Side-chain replacements at a nanobody interface with a bacterial Nudix hydrolase

A surface crowded with charges of both signs is difficult to bind, because each polar group that gives up water needs a new partner, and a side chain attracted to one neighbour may be repelled by the next. The site studied here, on a bacterial Nudix hydrolase domain-containing protein, posed this problem across helices, strands and loops. All structures and effects described came from computational prediction, and real binding may differ.

Target sequence: MTPFKLLTLENQLTDRWLNYYEAVYQNHEHQLIHYHFVSRQADLTVNTLKQPLKAAAVGIFCLNQDASQVLLVKQFRLPLNDYIYGSPAGLIDPGETVEQTIQREIQEETGYQHVTVQQIFKPSYSTPGITDGAITQAICVITDATPGKAHLEAAEALDAVWVDRQTAQSILDHEKVSGRTQLLLWQWINGGLTLPSF

Starting nanobody (VHH) sequence: QVQLVETGGGSVQAGDSLTLSCAASERNFSKLRMGWYRQVPGKEREPVAALGHSGSYTNYADSVEGRFTISRDNAKNTMYLRMSSLKPEDTAVYYCAARPKGSYIDEGFYWGQGTQVTVSS

Computed backbone of the complex, before any changes:
Amino acid sequence: MTPFKLLTLENQLTDRWLNYYEAVYQNHEHQLIHYHFVSRQADLTVNTLKQPLKAAAVGIFCLNQDASQVLLVKQFRLPLNDYIYGSPAGLIDPGETVEQTIQREIQEETGYQHVTVQQIFKPSYSTPGITDGAITQAICVITDATPGKAHLEAAEALDAVWVDRQTAQSILDHEKVSGRTQLLLWQWINGGLTLPSF
Amino acid sequence: QVQLVETGGGSVQAGDSLTLSCAASERNFSKLRMGWYRQVPGKEREPVAALGHSGSYTNYADSVEGRFTISRDNAKNTMYLRMSSLKPEDTAVYYCAARPKGSYIDEGFYWGQGTQVTVSS
């Protein structure tokens, strides 16, 4: 038994990728609750709002082979009017698997060809009080022979940069960071991510 | 904003060839990740072929590999799908899709209006 019964769902404003919905629920006291949220799905209905968890995107936390450096992306975010640090990430194309997305995003953003997926987490919600968006987080290792200067220059051309633990700590202390990247950096800096020996 | 216009659809016989075109309104056409999708009424759109930005990355659905070829002409801002050895099961509406690389926003695919391909047995 759920605490709320969904009565109506209306798409009140459609942008190309974002849809502003009003949901009207009834609680156990028969009171109406009007709640607004945003979805990338333009055709949600009362019958389809509850659906199986499915990621729209992948976050990719990449380490170099000896786990001495992490690949971060410094990206301007329009809703923030500012740069933040995060991990490489991208939308899952229709018909694409999570592993295919990981390989494609790293190749396209950095030019690296040899990415080993260490772990793929179950999908999780980003900001469920505001949106139904979910992502799958992955931890990967780039195993190209050496991230040479040419590879680093390609990553920098996409605002991607390799940082060591000291620089990562400074970023955590002084810069804006996405929530998942913040926690993964904290874990990695403090020795909480264990990778196989190569 | 990216606008996409498909052309080249039509009715053909099994075994024939057909080439679809997708003209894009985009200054950085070579930076688009592009692809072809198709949809049979009552089913979800399915991927047919994909083409990476700037590079020669290509991917094909198993059902069309060896028969279809995706390509682009950056000078004409046009992507192509050359379809050979067409089968009745290739009958569908074909959609061009594109997404800019390195976008500072998380944009979804831009889609064309679609072009009908009908393959008679």

Residues were numbered sequentially along each chain, without an antibody numbering scheme.

The first replacement, R99Y in CDR3, was made in the starting design, which had no reliable placement from which to read contacts. Carrying R99Y, the binder was predicted to be impaired in binding. It could not be placed reliably either, leaving the loss unexplained, and the starting design remained the running best.

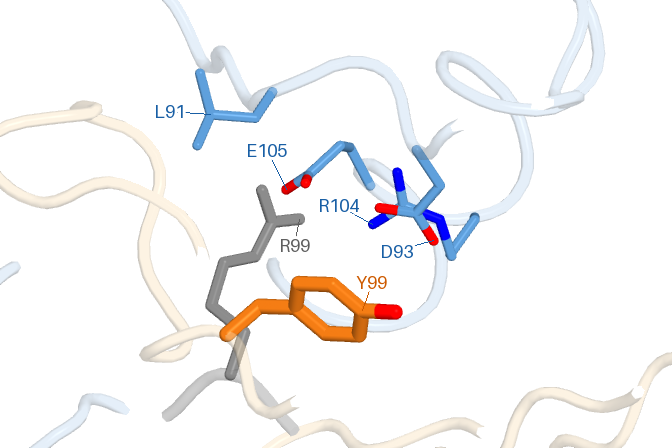
R99Y with target L91, D93, R104 and E105, with the old side chain gray, the new one orange and target residues blue. In every panel, a dashed line is a polar contact in that particular model; the description keeps to bonds found in a majority of the models.

G108A added a methyl group in CDR3, where the glycine likewise had no assignable partners. Under G108A, modelled binding was better, and this variant became the running best. The binder now took a defined position, with A108 against target W17. The methyl group may have supplied nonpolar contact, restrained the loop, or both.

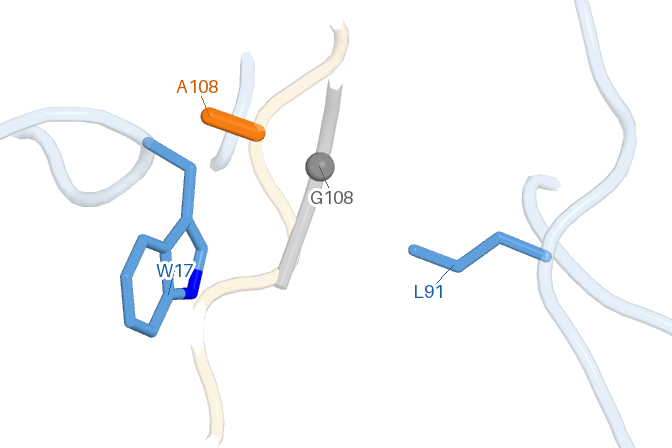
G108A with target W17 and L91.

R33Y replaced a CDR1 arginine that formed salt bridges with target D93 and E108 while lying against the like-charged R104. The variant lost predicted affinity. It bound in a different orientation, with Y33 against target D93 and P94 and hydrogen-bonded to E153. These contacts apparently did not make up for the lost charge pairs.

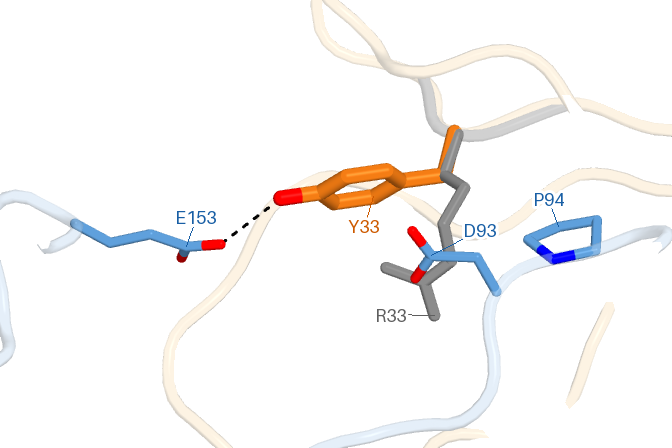
R33Y with target D93, P94 and E153, the earlier binder superimposed on the variant's pose.

F109E put a carboxylate in place of a CDR3 ring that rested on target D93 and P94. Predicted affinity fell sharply, and no dependable complex emerged. Losing the ring's contact with proline while bringing an acid beside D93 offered a likely explanation.

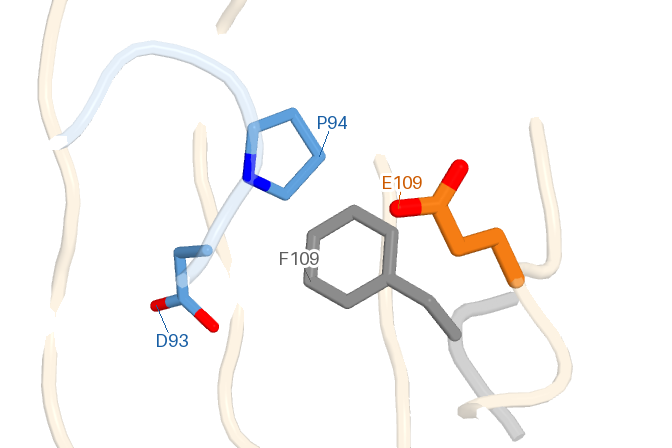
F109E with target D93 and P94.

N59P altered a CDR2 residue that only grazed target Q100. With this replacement, the binder was greatly impaired in computed binding and lacked a settled position. So slight a contact hardly explained the loss, but proline, which lacks a backbone amide hydrogen, may have distorted the binder's strand.

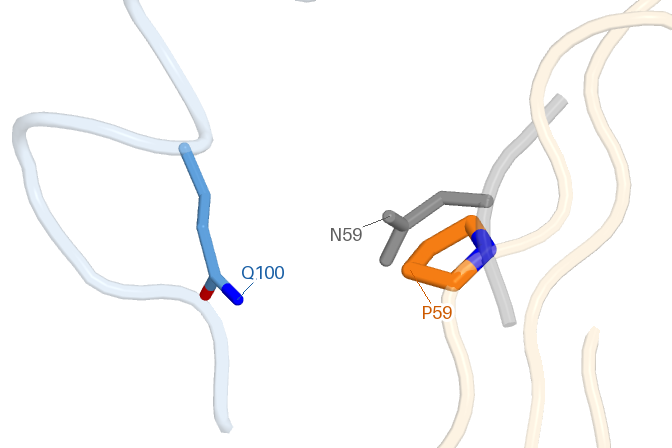
N59P with target Q100.

R33K kept the positive charge of the arginine that bridged target D93 and E108 and lay against R104. Under R33K, predicted binding was far worse, with no trustworthy placement. Together with the tyrosine result, this suggested that the position needed the reach and flat, multiply hydrogen-bonding guanidinium group of arginine.

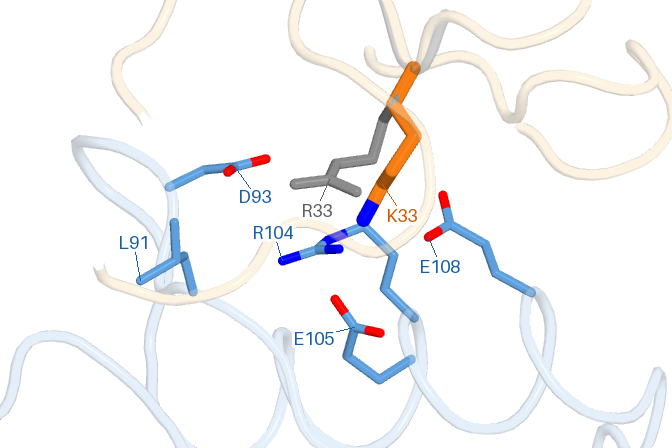
R33K superimposed on the earlier design's pose, with target D93, R104, E105 and E108.

Y57E replaced a CDR2 tyrosine lying against R104 and Q107 of a target helix. The variant lost much of its predicted affinity and could not be positioned with confidence. Although glutamate might have paired with R104, it offered less packing surface and was perhaps repelled by nearby target E108.

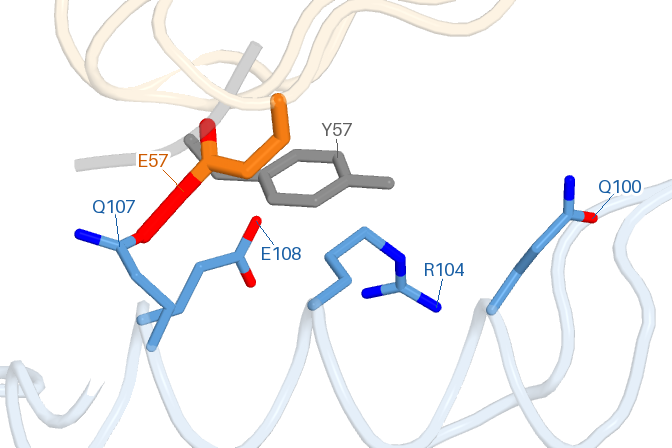
Y57E with target Q100, R104, Q107 and E108.

G52S added a small polar side chain to a CDR2 glycine in marginal contact with target E108. Computed affinity dropped steeply, and the binding geometry became uncertain. The position may have lacked room for a side chain or required a backbone shape favored by glycine.

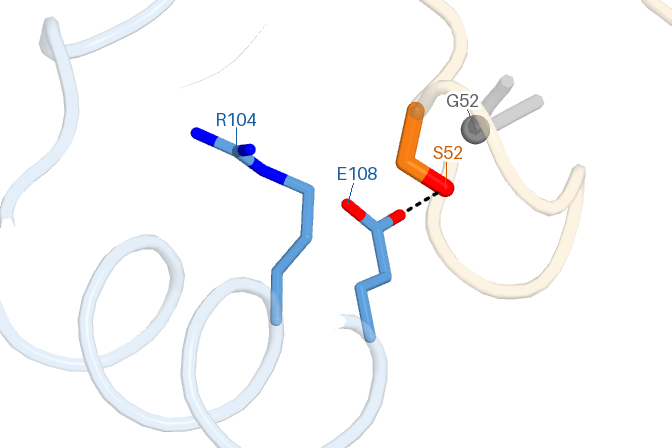
G52S with target R104 and E108.

H53Y enlarged the adjacent CDR2 ring, which lay against target E108. Carrying H53Y, the binder was improved in predicted binding, and the replacement was carried forward. Tyrosine still rested on E108, while a salt bridge between binder K101 and target E109 disappeared. The larger ring may have fitted better, although the contacts alone did not explain the gain.

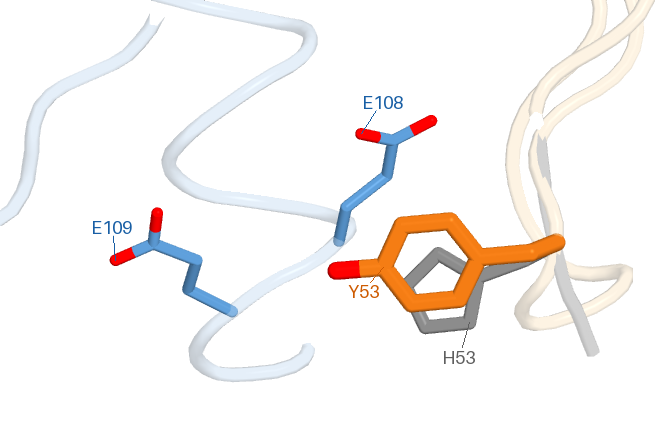
H53Y with target E108 and E109.

D106Y replaced a CDR3 aspartate that paired with target R16 and touched W17. Under D106Y, modelled binding was much worse. No reliable arrangement was found, plausibly because a bulky neutral ring could neither maintain the salt bridge nor fit the same space.

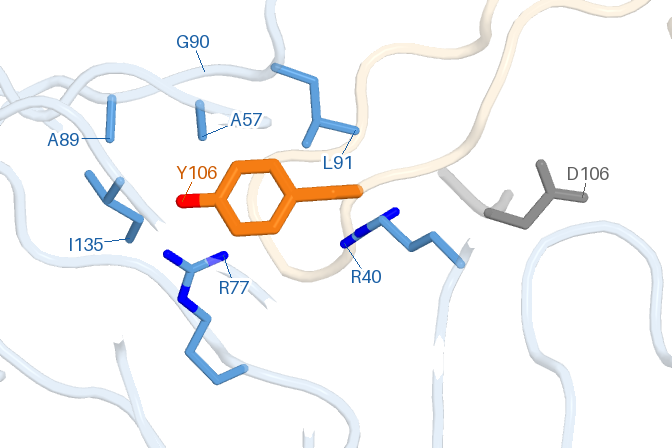
D106Y superimposed on the earlier design's pose, with target R40, R77, A89, G90 and L91.

S56R lengthened a CDR2 residue that only brushed target Q107. The variant gained predicted affinity and became the running best. R56 itself made just glancing contact with target Q107, E108 and H151. However, target E108 gained hydrogen bonds from the backbones of binder Y53 and S54 and from the S54 side chain, while losing its salt bridge with binder R33. The benefit therefore seemed indirect, arising from a closer fit of CDR2 around that glutamate.

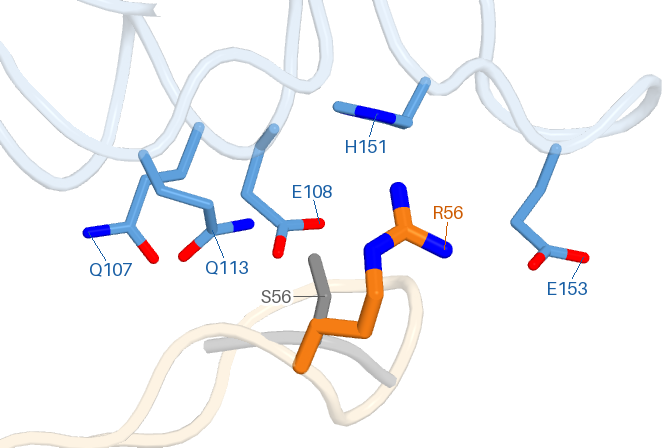
S56R with target Q107, E108 and H151.

Y57A removed the ring that now lay across target Q103, R104, Q107 and E108, at a residue whose backbone also hydrogen-bonded to E108. Expected affinity fell far below that of the running best, and the complex was no longer well defined. Since both alanine and glutamate fared badly, loss of the aromatic surface was the simplest shared explanation.

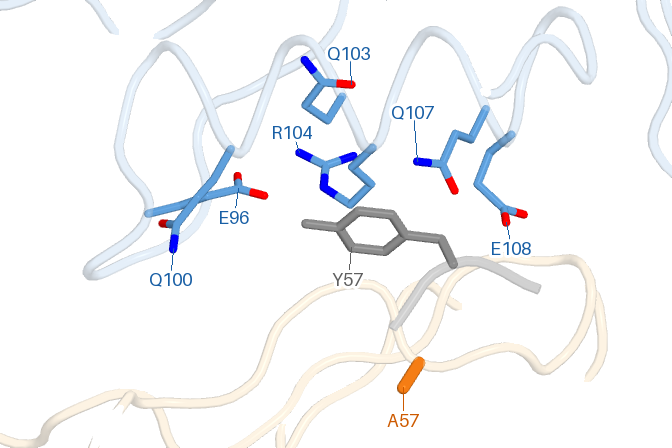
Y57A superimposed on the earlier design's pose, with target Q103, R104, Q107 and E108.

G102R placed a long cationic side chain at a CDR3 position with no consistent target contact. Carrying G102R, the binder was predicted to bind better and became the running best. R102 lay against target A89 and hydrogen-bonded to its backbone and to Q75, while binder S103 gained a hydrogen bond to the backbone of target F76. These additions probably outweighed the cost of approaching the positive target R77.

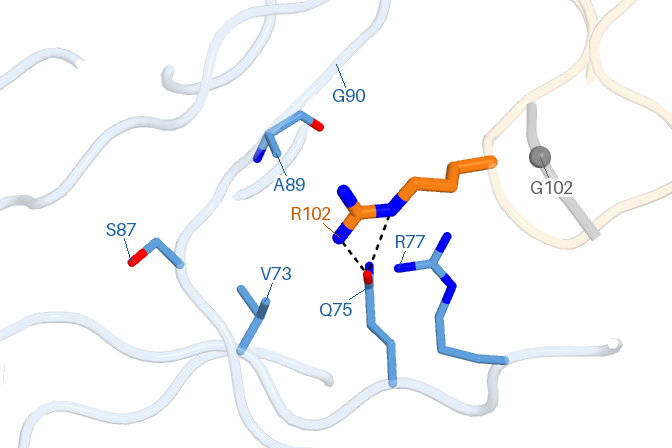
G102R with target Q75, R77 and A89.

E107Q neutralized a CDR3 glutamate that formed a salt bridge with target R40 and contacted W17 and L91. Under E107Q, computed binding was worse. Glutamine kept both packing contacts but made only a hydrogen bond to R40, and the bond from binder S103 to target F76 was lost. With shape nearly conserved, the result pointed to a contribution from the charge.

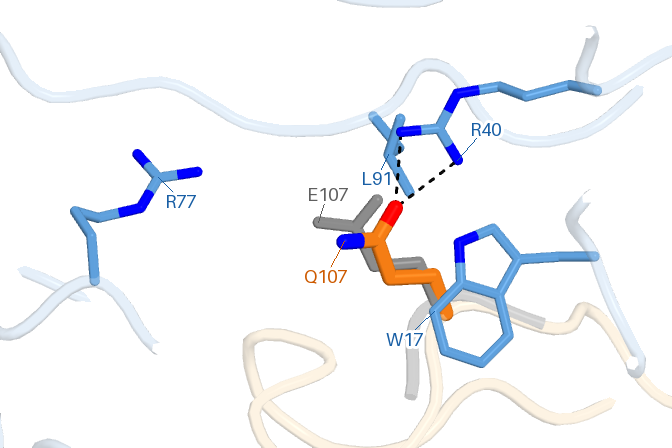
E107Q with target W17, R40, R77 and L91.

G52H introduced a ring at the CDR2 glycine that skimmed target E108. The variant suffered a large loss of predicted affinity and had no credible placement. This agreed with the serine result, again suggesting tight space or a backbone requirement for glycine.

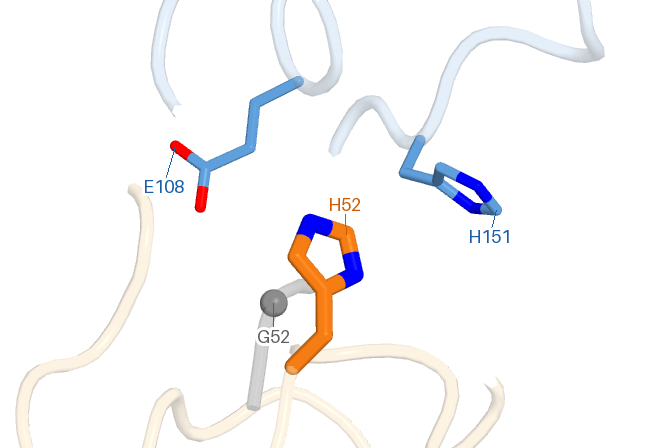
G52H with target E108 and H151.

Y53R replaced the tyrosine that met target E108 through both packing and a backbone hydrogen bond. Predicted affinity declined. R53 kept the hydrogen bond but lost the packing. Both it and binder K101 formed salt bridges with target E109, and binder Y104 reached target L78. Meanwhile, binder S103 lost its bond to target F76, binder D106 its packing against target R16, and binder R102 its proximity to target R77. The new charge pairs apparently did not compensate for the lost ring and the changes in CDR3.

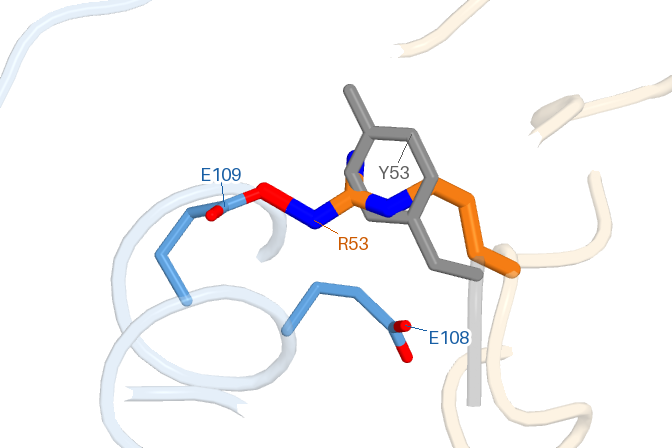
Y53R with target E108 and E109.

D106E added one methylene group to the aspartate that paired with target R16 and lay against both R16 and W17. Carrying D106E, the binder was severely impaired in modelled binding. It shifted on the target, and E106 paired with target R40, which lost its bridge to binder E107. Binder S103 switched its hydrogen bonding from target F76 to Q75, binder Y104 met target L78, and binder R99 approached the like-charged target R104. As with tyrosine, a larger side chain seemed unable to reproduce the fit of aspartate.

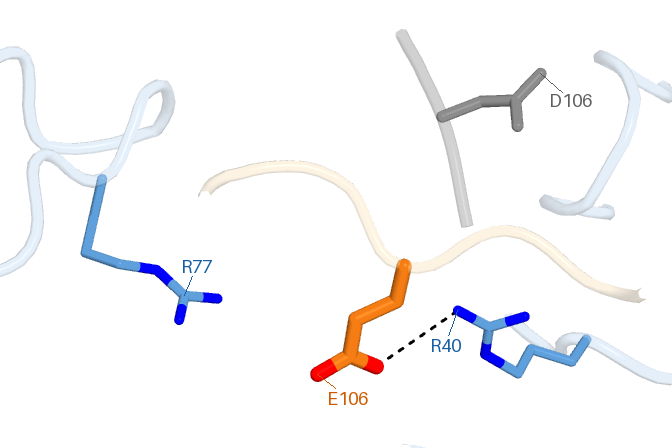
D106E with target R40 and R77, the earlier binder superimposed on the variant's pose.

The best design overall was H53Y/S56R/G102R/G108A, which had a confidently modelled interface and was predicted to bind far better than the starting nanobody.

Final sequence: QVQLVETGGGSVQAGDSLTLSCAASERNFSKLRMGWYRQVPGKEREPVAALGYSGRYTNYADSVEGRFTISRDNAKNTMYLRMSSLKPEDTAVYYCAARPKRSYIDEAFYWGQGTQVTVSS

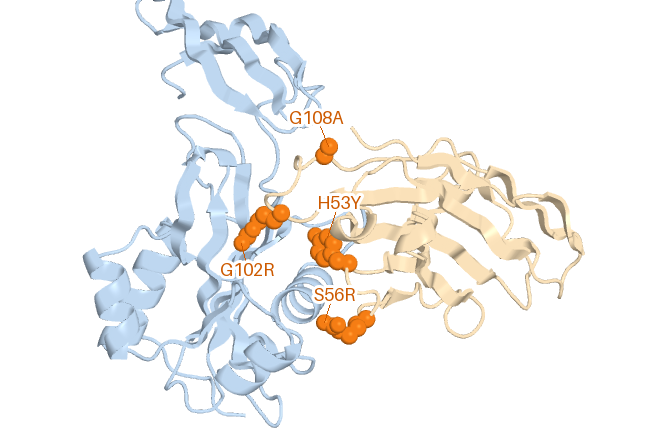
The final complex, with the target pale blue, the binder pale orange and side chains that differ from the start as orange spheres.

Overall, the predictions favored a binder with precisely placed charges: R33 against target D93 and E105, R99 against target D93 and L91, the short acid D106 against target R16, and E107 against target R40. They favored aromatic rings at binder positions 53 and 57, along the target helix bearing R104 and E108, and at position 109, which joined framework Y37 and W111 around target P94. They also favored alanine at binder position 108 beside target W17, arginine at 102 to reach target Q75 and A89, and arginine at 56, which accompanied a CDR2 hydrogen-bond network around target E108.

The same predictions argued against removing those rings, adding a side chain at binder G52, or putting proline in place of binder N59, which ultimately hydrogen-bonded to target Q100. They also argued against treating like-charged residues as interchangeable, since R33K and D106E both preserved charge yet caused large losses of predicted affinity.